Biochemist: The target is an EthD domain-containing protein from Exophiala mesophila: MTANPGTIALHVLYPRDETSTFNLEYYLSTHMALAEKAWKEHGLLTYNVIEAPDPKSPYSIATFLTWEARGESGMDGVMAGFASELGKALAEDVPNFSNRTPAVVVGPVKASNSV

The starting binder is a nanobody: EVQLVESGGGLVQPGGSLRLSCAASGYTVSDLDNGWYRQAPGKGREFVAAIFSGGRTYYADSVKGRFTISRDNSKNTVYLQMNSLRAEDTAVYYCAAFDLGRFAPFYWGQGTQVTVSS

Predicted starting complex, target first:
Amino acid sequence: MTANPGTIALHVLYPRDETSTFNLEYYLSTHMALAEKAWKEHGLLTYNVIEAPDPKSPYSIATFLTWEARGESGMDGVMAGFASELGKALAEDVPNFSNRTPAVVVGPVKASNSV
Amino acid sequence: EVQLVESGGGLVQPGGSLRLSCAASGYTVSDLDNGWYRQAPGKGREFVAAIFSGGRTYYADSVKGRFTISRDNSKNTVYLQMNSLRAEDTAVYYCAAFDLGRFAPFYWGQGTQVTVSS
């Protein structure tokens, strides 16, 4: 397998259920601004935030981020960003906009194509 | 309460070896991800090595081939074997516990100083 250090994908998924809450205005204006500040130096490239329109979807908000792959594994930037002081502040900020802990999927992008 | 206590740091000559230990309590080391980070004076905390709950390991390029992360579940302890040490490895080494599948703050130990000097 050829190491192809392109990007790392980070998916942050906020669960939906009958008692879940999410403050989207705070998230977009405050939390994501902190995320840019915290992670720009560690390789954050892009993000998209979606709000799932179907109330039966198991997630209400999903944020898809891409990162520059760093190091031979590709993961050095993401690992540094999560461990940083501002990354800690991001994790501690979650209760300010959500009463649920998000699920996270992170790893090297294995395939990408433009159609 | 998760607690991590590092030990095994010290002064060593270039080319030498040290083994760091991280005694964990409040969780079982095979149930979370564990790692080592280091911080040299005036620099940010740098990733060194991780062993994920499933046993897969990752290393920073600067230490790959010289450092080995491992764990001993019977002692609830994570180790960092450091060989072929260089002056640039001088730093405070921190043990971390985390869950990469959840967005939550890392748990950290107090740190142990490693100094590589002639």

Where do they meet, numbering sequentially along each chain?

Structural biologist: The structures and binding effects here are all computed, not measured. The site is mostly helical. Binder Phe103, in CDR3, sits among target Trp39, Leu90, Ala91, Val94 and Pro102. Other CDR3 and framework residues cover target Met79, Phe82 and Ala83. At a polar edge, CDR2 meets target Ser73, and framework Lys64 forms a salt bridge with target Glu72.

Biochemist: Is it fair to expect F98W to outperform the starting design?

Structural biologist: Yes, it is predicted to bind better, and becomes the current lead. Both rings at this CDR3 position rest on target Met79, and the broader indole may cover the methionine more fully. Elsewhere, binder Tyr59 gains a backbone hydrogen bond to target Glu72 and binder Phe103 reaches target Phe82, while binder Tyr37 loses its bond to the target's Met79 backbone.

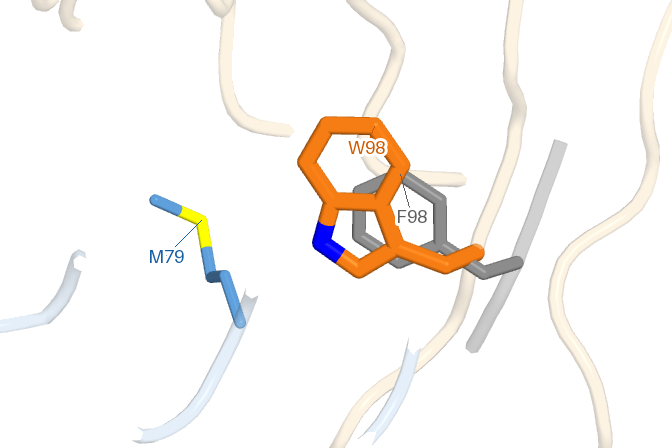
F98W beside target Met79, with the old side chain gray, the new one orange and the target blue. Here and below, any dashes link polar atoms that lie close in one sampled model; the text goes by what most predictions agree on, which may be fewer bonds.

Biochemist: Is the F103L mutant going to bind worse than this lead?

Structural biologist: Yes, far worse in the prediction. Binder Phe103 fills the hydrophobic pocket by target Trp39, and with leucine the model cannot place the nanobody reliably. Leucine is also hydrophobic, so the pocket probably depends on the ring's size and flat shape.

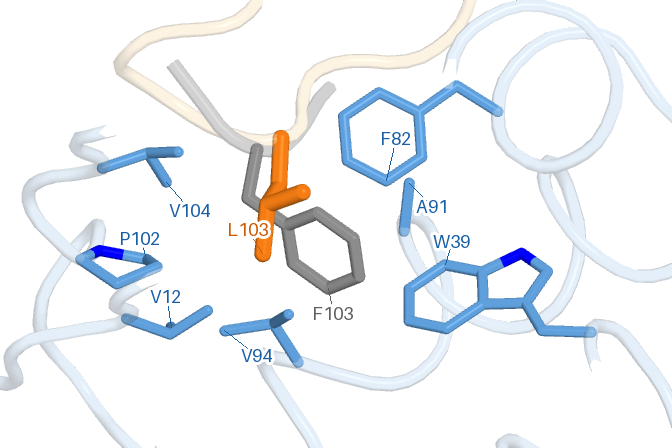
F103L among target Trp39, Phe82, Val94 and Pro102.

Biochemist: Would Y59G strengthen the binder's grip?

Structural biologist: No, the modelled grip weakens greatly. This CDR2 position loses its backbone hydrogen bond to target Glu72, and neighbouring binder Tyr58 slips off that glutamate. Glycine still has the backbone atoms for the bond, so I suspect its flexibility unsettles the segment.

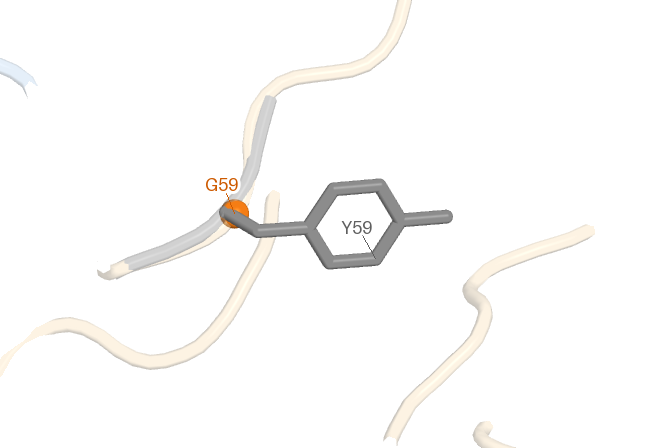
Y59G, with the old binder laid onto the new pose.

Biochemist: Pick the word for binding with F52Y+W98F: stronger or weaker?

Structural biologist: Weaker, by a large predicted margin. In CDR2, Phe52 lies against target Met79, whereas tyrosine finds no lasting contact. Binder position 98 still touches the methionine, but returns to the smaller ring. Both edits may reduce the cover over it, though their shares are unclear.

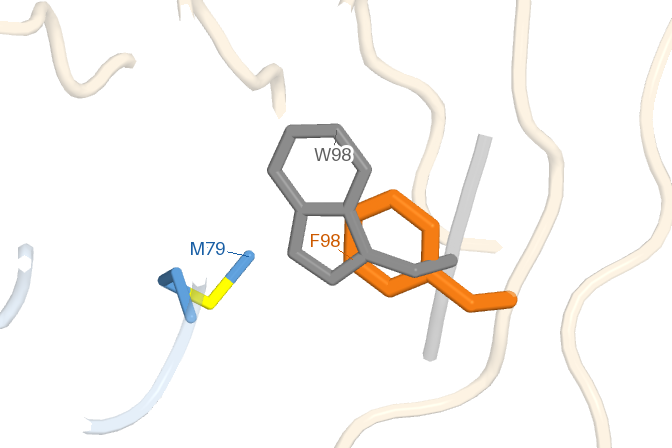
W98F beside target Met79.

Biochemist: Is it correct to say that F52L outperforms the current lead?

Structural biologist: No, it is predicted to underperform. Leucine loses the contact with target Met79, and binder Tyr58 and Tyr59 let go of target Glu72. The shorter side chain may simply lack the reach of the phenyl ring.

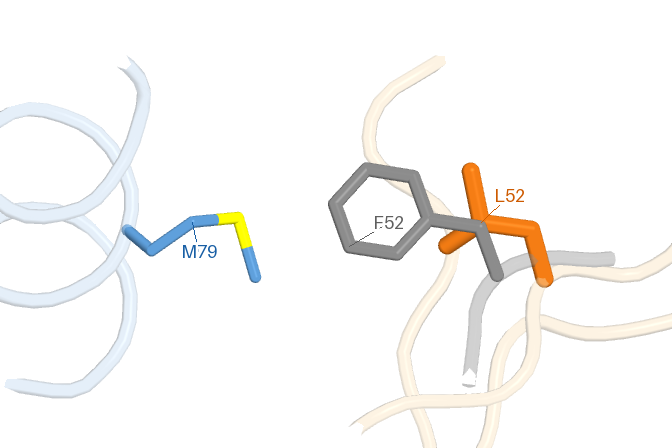
F52L beside target Met79.

Biochemist: Is F103Y+P105D going to bind worse?

Structural biologist: Yes, it is expected to be much worse, and no trustworthy pose emerges. Tyrosine adds a hydroxyl to the ring in the hydrophobic pocket. Aspartate replaces a CDR3 proline that leans on target Lys88 and Ala91 and probably stiffens the loop. Either edit could be responsible.

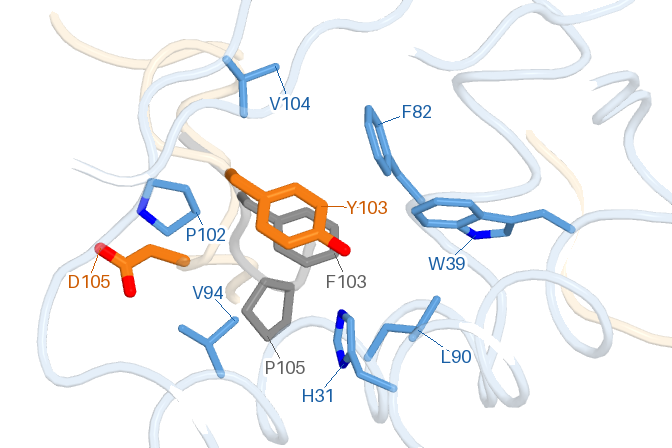
F103Y+P105D with target His31, Trp39, Phe82 and Leu90.

Biochemist: Would F52D+Y58F tighten the hold on the target?

Structural biologist: No, the computed hold is far weaker. Binder position 52 leaves target Met79, and position 58, also in CDR2, leaves target Glu72 and Ser73. A carboxylate is a poor partner for methionine, and losing a hydroxyl may hurt at the polar edge, but this pair cannot separate those ideas.

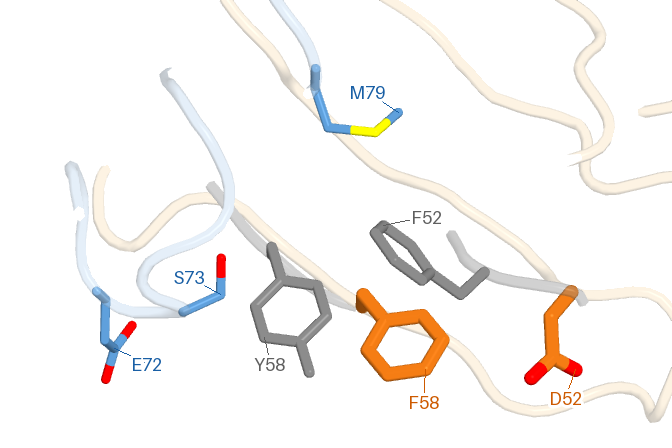
F52D+Y58F with target Glu72, Ser73 and Met79.

Biochemist: Stronger or weaker for F103I+F106W?

Structural biologist: Much weaker, the model predicts, with no dependable arrangement of the complex. Isoleucine removes the ring from the pocket, while tryptophan enlarges a CDR3 residue already nestled against target Met79, Phe82 and Ala83. The cause could be a cavity, crowding or both.

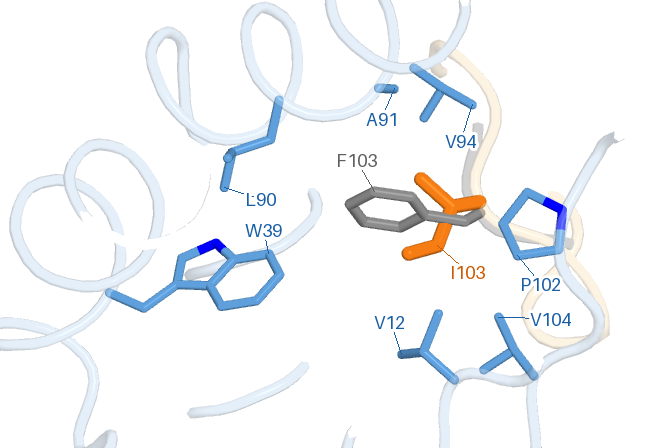
F103I among target Trp39, Leu90, Val94 and Pro102.

Biochemist: Can we say that Y58Q outperforms the current lead?

Structural biologist: No, its predicted binding is worse. Glutamine makes a hydrogen bond to target Ser73, but gives up the ring's packing there and on target Glu72. Binder Tyr59 also loses its backbone bond. The new polar contact apparently does not repay those losses.

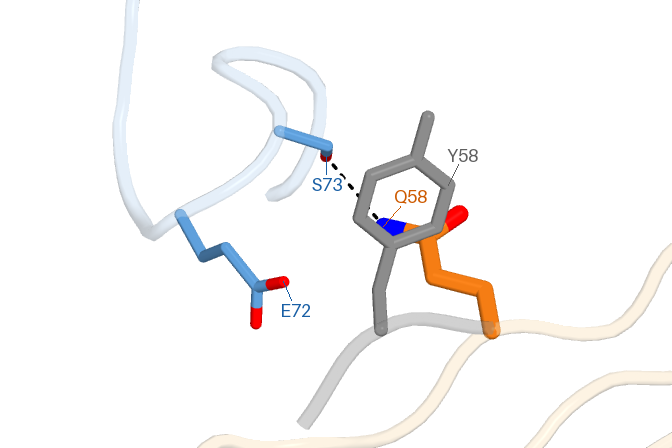
Y58Q beside target Glu72 and Ser73.

Biochemist: Will Y58D+G101S bind the target worse?

Structural biologist: Yes, worse in the model. Binder Asp58 gives up the tyrosine's packing and lies near target Asp76, where like charges probably repel. In CDR3, Ser101 keeps glycine's backbone hydrogen bond with target Val104. The visible losses are in CDR2, although a cost from serine cannot be excluded.

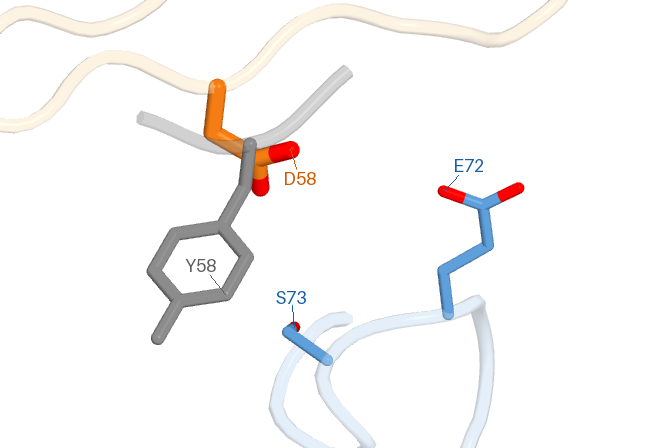
Y58D beside target Glu72 and Ser73.

Biochemist: Would F103V make the grip firmer?

Structural biologist: No, the predicted grip falls off sharply, and the binder's placement becomes uncertain. Valine is presumably too short to span the pocket from target Trp39 to Phe82 and Pro102, as phenylalanine does.

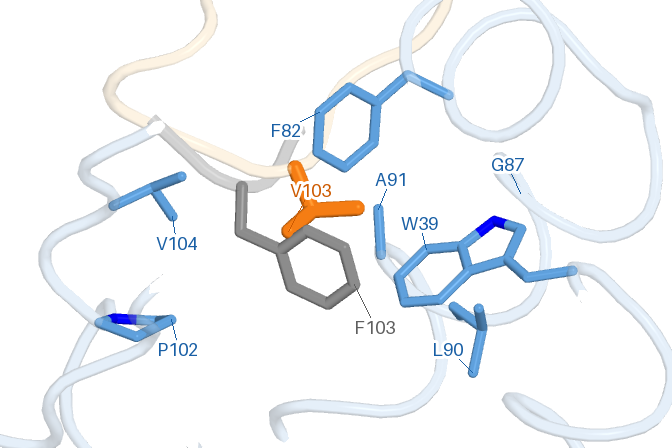
F103V among target Trp39, Phe82, Leu90 and Pro102.

Biochemist: Which word fits F106R, stronger or weaker?

Structural biologist: Weaker, and greatly so in the prediction. Binder Phe106 covers target Met79, Phe82 and Ala83, whose side chains offer nothing to balance a positive charge. That mismatch is a plausible cause, but the arginine mutant has no reliable pose to inspect.

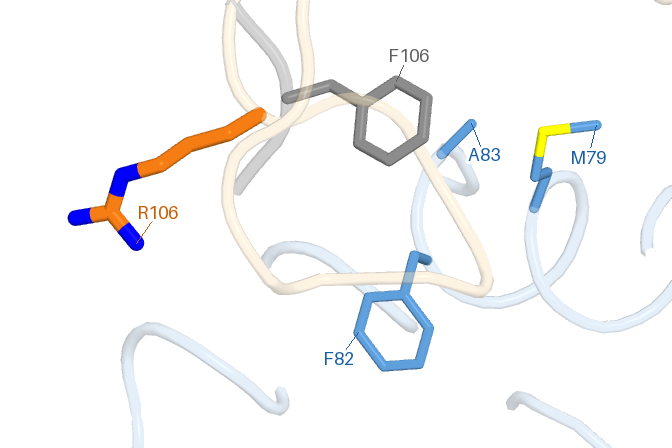
F106R laid onto the earlier design's pose, with target Met79, Phe82 and Ala83.

Biochemist: Is it correct that Y58V beats the current lead?

Structural biologist: No, its computed binding falls far short. Tyrosine lies across target Glu72 and Ser73, while valine only grazes the serine. A short, branched, nonpolar side chain seems poorly suited to reaching this polar loop.

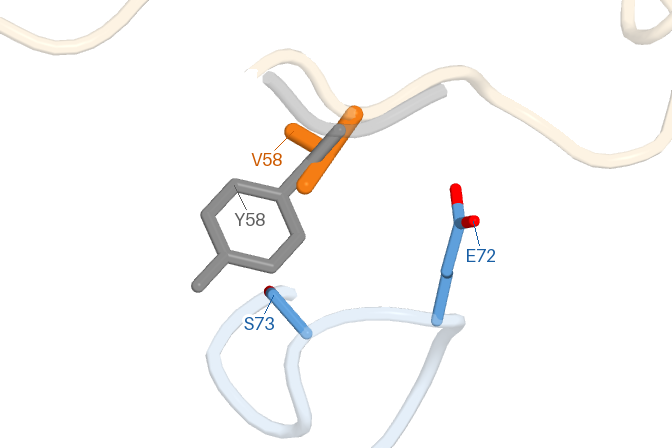
Y58V beside target Glu72 and Ser73.

Biochemist: Is the L100W mutant going to bind worse?

Structural biologist: Yes, it is modelled as far worse. This CDR3 leucine touches target Phe82 and Val106, and tryptophan keeps both while adding target Met79, so the local contacts do not explain the drop. Binder Tyr58 and Tyr59 do lose target Glu72, suggesting that the bulk shifts the whole nanobody.

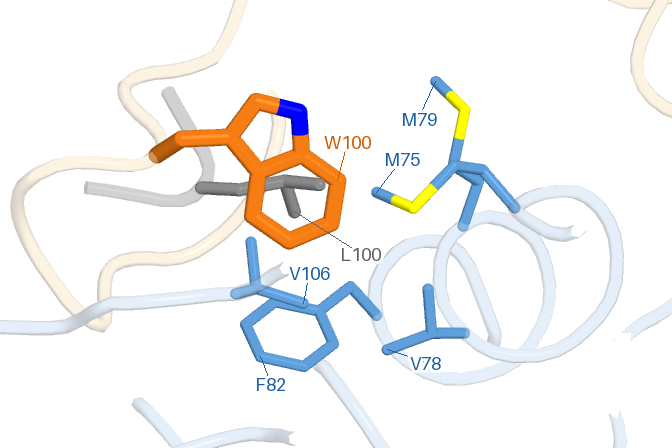
L100W among target Met75, Met79, Phe82 and Val106.

Biochemist: Would G101Y strengthen binding?

Structural biologist: No, it is predicted to weaken it. The backbone hydrogen bond with target Val104 goes, and tyrosine only brushes target Pro102, Ala103 and Val104. Binder Leu100 also leaves target Val106, and CDR2 loses target Glu72. Those wider losses may matter more than the bond itself.

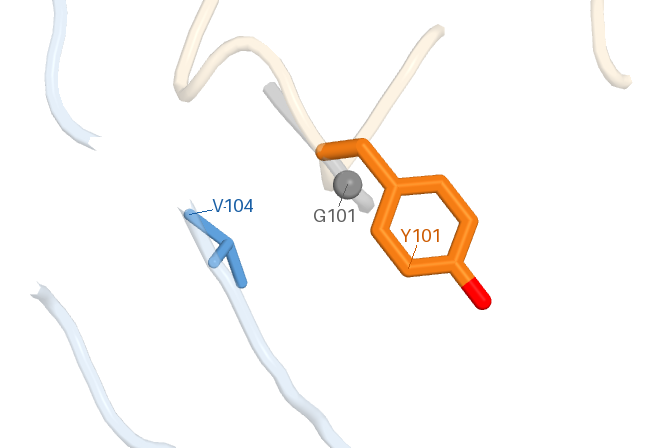
G101Y beside target Val104.

Biochemist: Choose for F52R+Y58T: stronger or weaker?

Structural biologist: Far weaker, by the model's estimate. Neither new residue keeps a consistent contact, so CDR2 loses its packing on target Met79, Glu72 and Ser73. Removing both rings probably costs too much surface, though neither edit can be singled out.

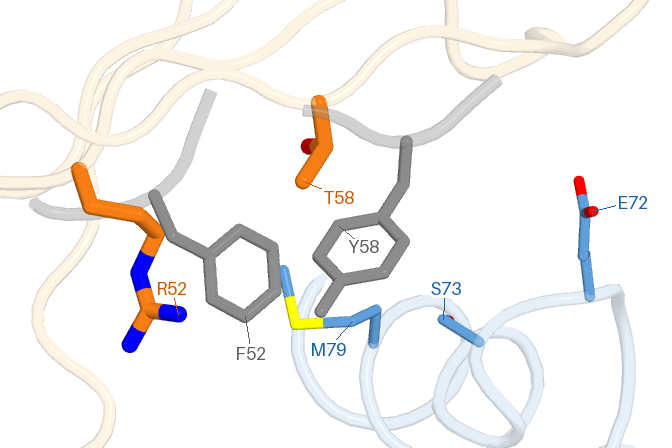
F52R+Y58T with target Glu72, Ser73 and Met79.

Biochemist: Is it fair to say that Y58H+L100I outperforms the current lead?

Structural biologist: No, predicted binding is on par, so the lead still carries F98W alone. Binder His58 has no persistent contact, and Tyr59 loses its backbone bond. Binder Ile100 keeps target Phe82 and trades target Val106 for Met79. The edits might offset each other, or both might be nearly neutral.

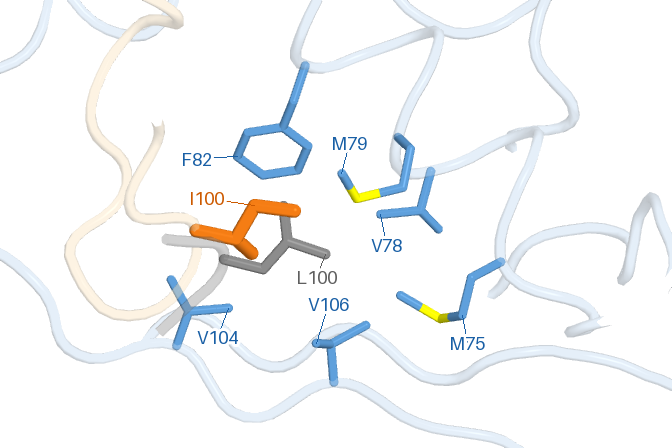
L100I among target Met79, Phe82, Val104 and Val106.

Biochemist: Is G101R+R102Q going to bind worse?

Structural biologist: No, it is predicted to bind better, and becomes the current lead. Binder Arg101 loses glycine's backbone hydrogen bond and only skims target Val104. At binder position 102, a light touch on target Val104 becomes one on target Thr101. These contacts do not explain the gain, and neither edit can take the credit alone.

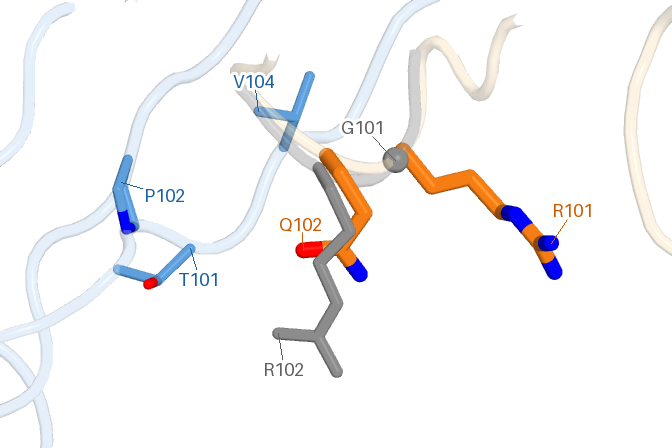
G101R+R102Q with target Thr101, Pro102 and Val104.

Biochemist: Which design comes out best overall?

Structural biologist: F98W+G101R+R102Q, predicted to bind far better than the start, with moderate confidence in its interface. Its sequence is: EVQLVESGGGLVQPGGSLRLSCAASGYTVSDLDNGWYRQAPGKGREFVAAIFSGGRTYYADSVKGRFTISRDNSKNTVYLQMNSLRAEDTAVYYCAAWDLRQFAPFYWGQGTQVTVSS

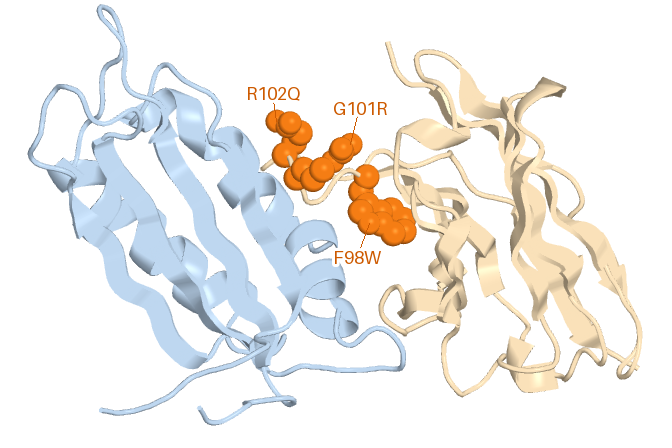
The whole final complex, with the target pale blue, the binder pale orange and the side chains that differ from the start as orange spheres.

Biochemist: So what does this target want from a binder?

Structural biologist: The predictions favor well-fitted hydrophobic side chains at two spots. The pocket by target Trp39 prefers phenylalanine at binder position 103. The surface around target Met79 and Phe82 prefers binder Phe52, Trp98 and Phe106, supported by framework Phe47 and Trp108, with a medium-sized aliphatic residue at 100. At the polar edge, they favor binder Tyr58 and Tyr59, beside the salt bridge from binder Lys64 to target Glu72, although His58 is tolerated together with Ile100. Binder Arg101 and Gln102 are favored as a pair.

On the binder, the predictions argue against smaller aliphatic residues at 103, leucine at 52, arginine at 106, tryptophan at 100, tyrosine at 101, glycine at 59, and valine or glutamine at 58. An acid near target Asp76 also looks risky. An added contact or hydrogen bond is no guarantee of better predicted binding when existing packing is lost in exchange.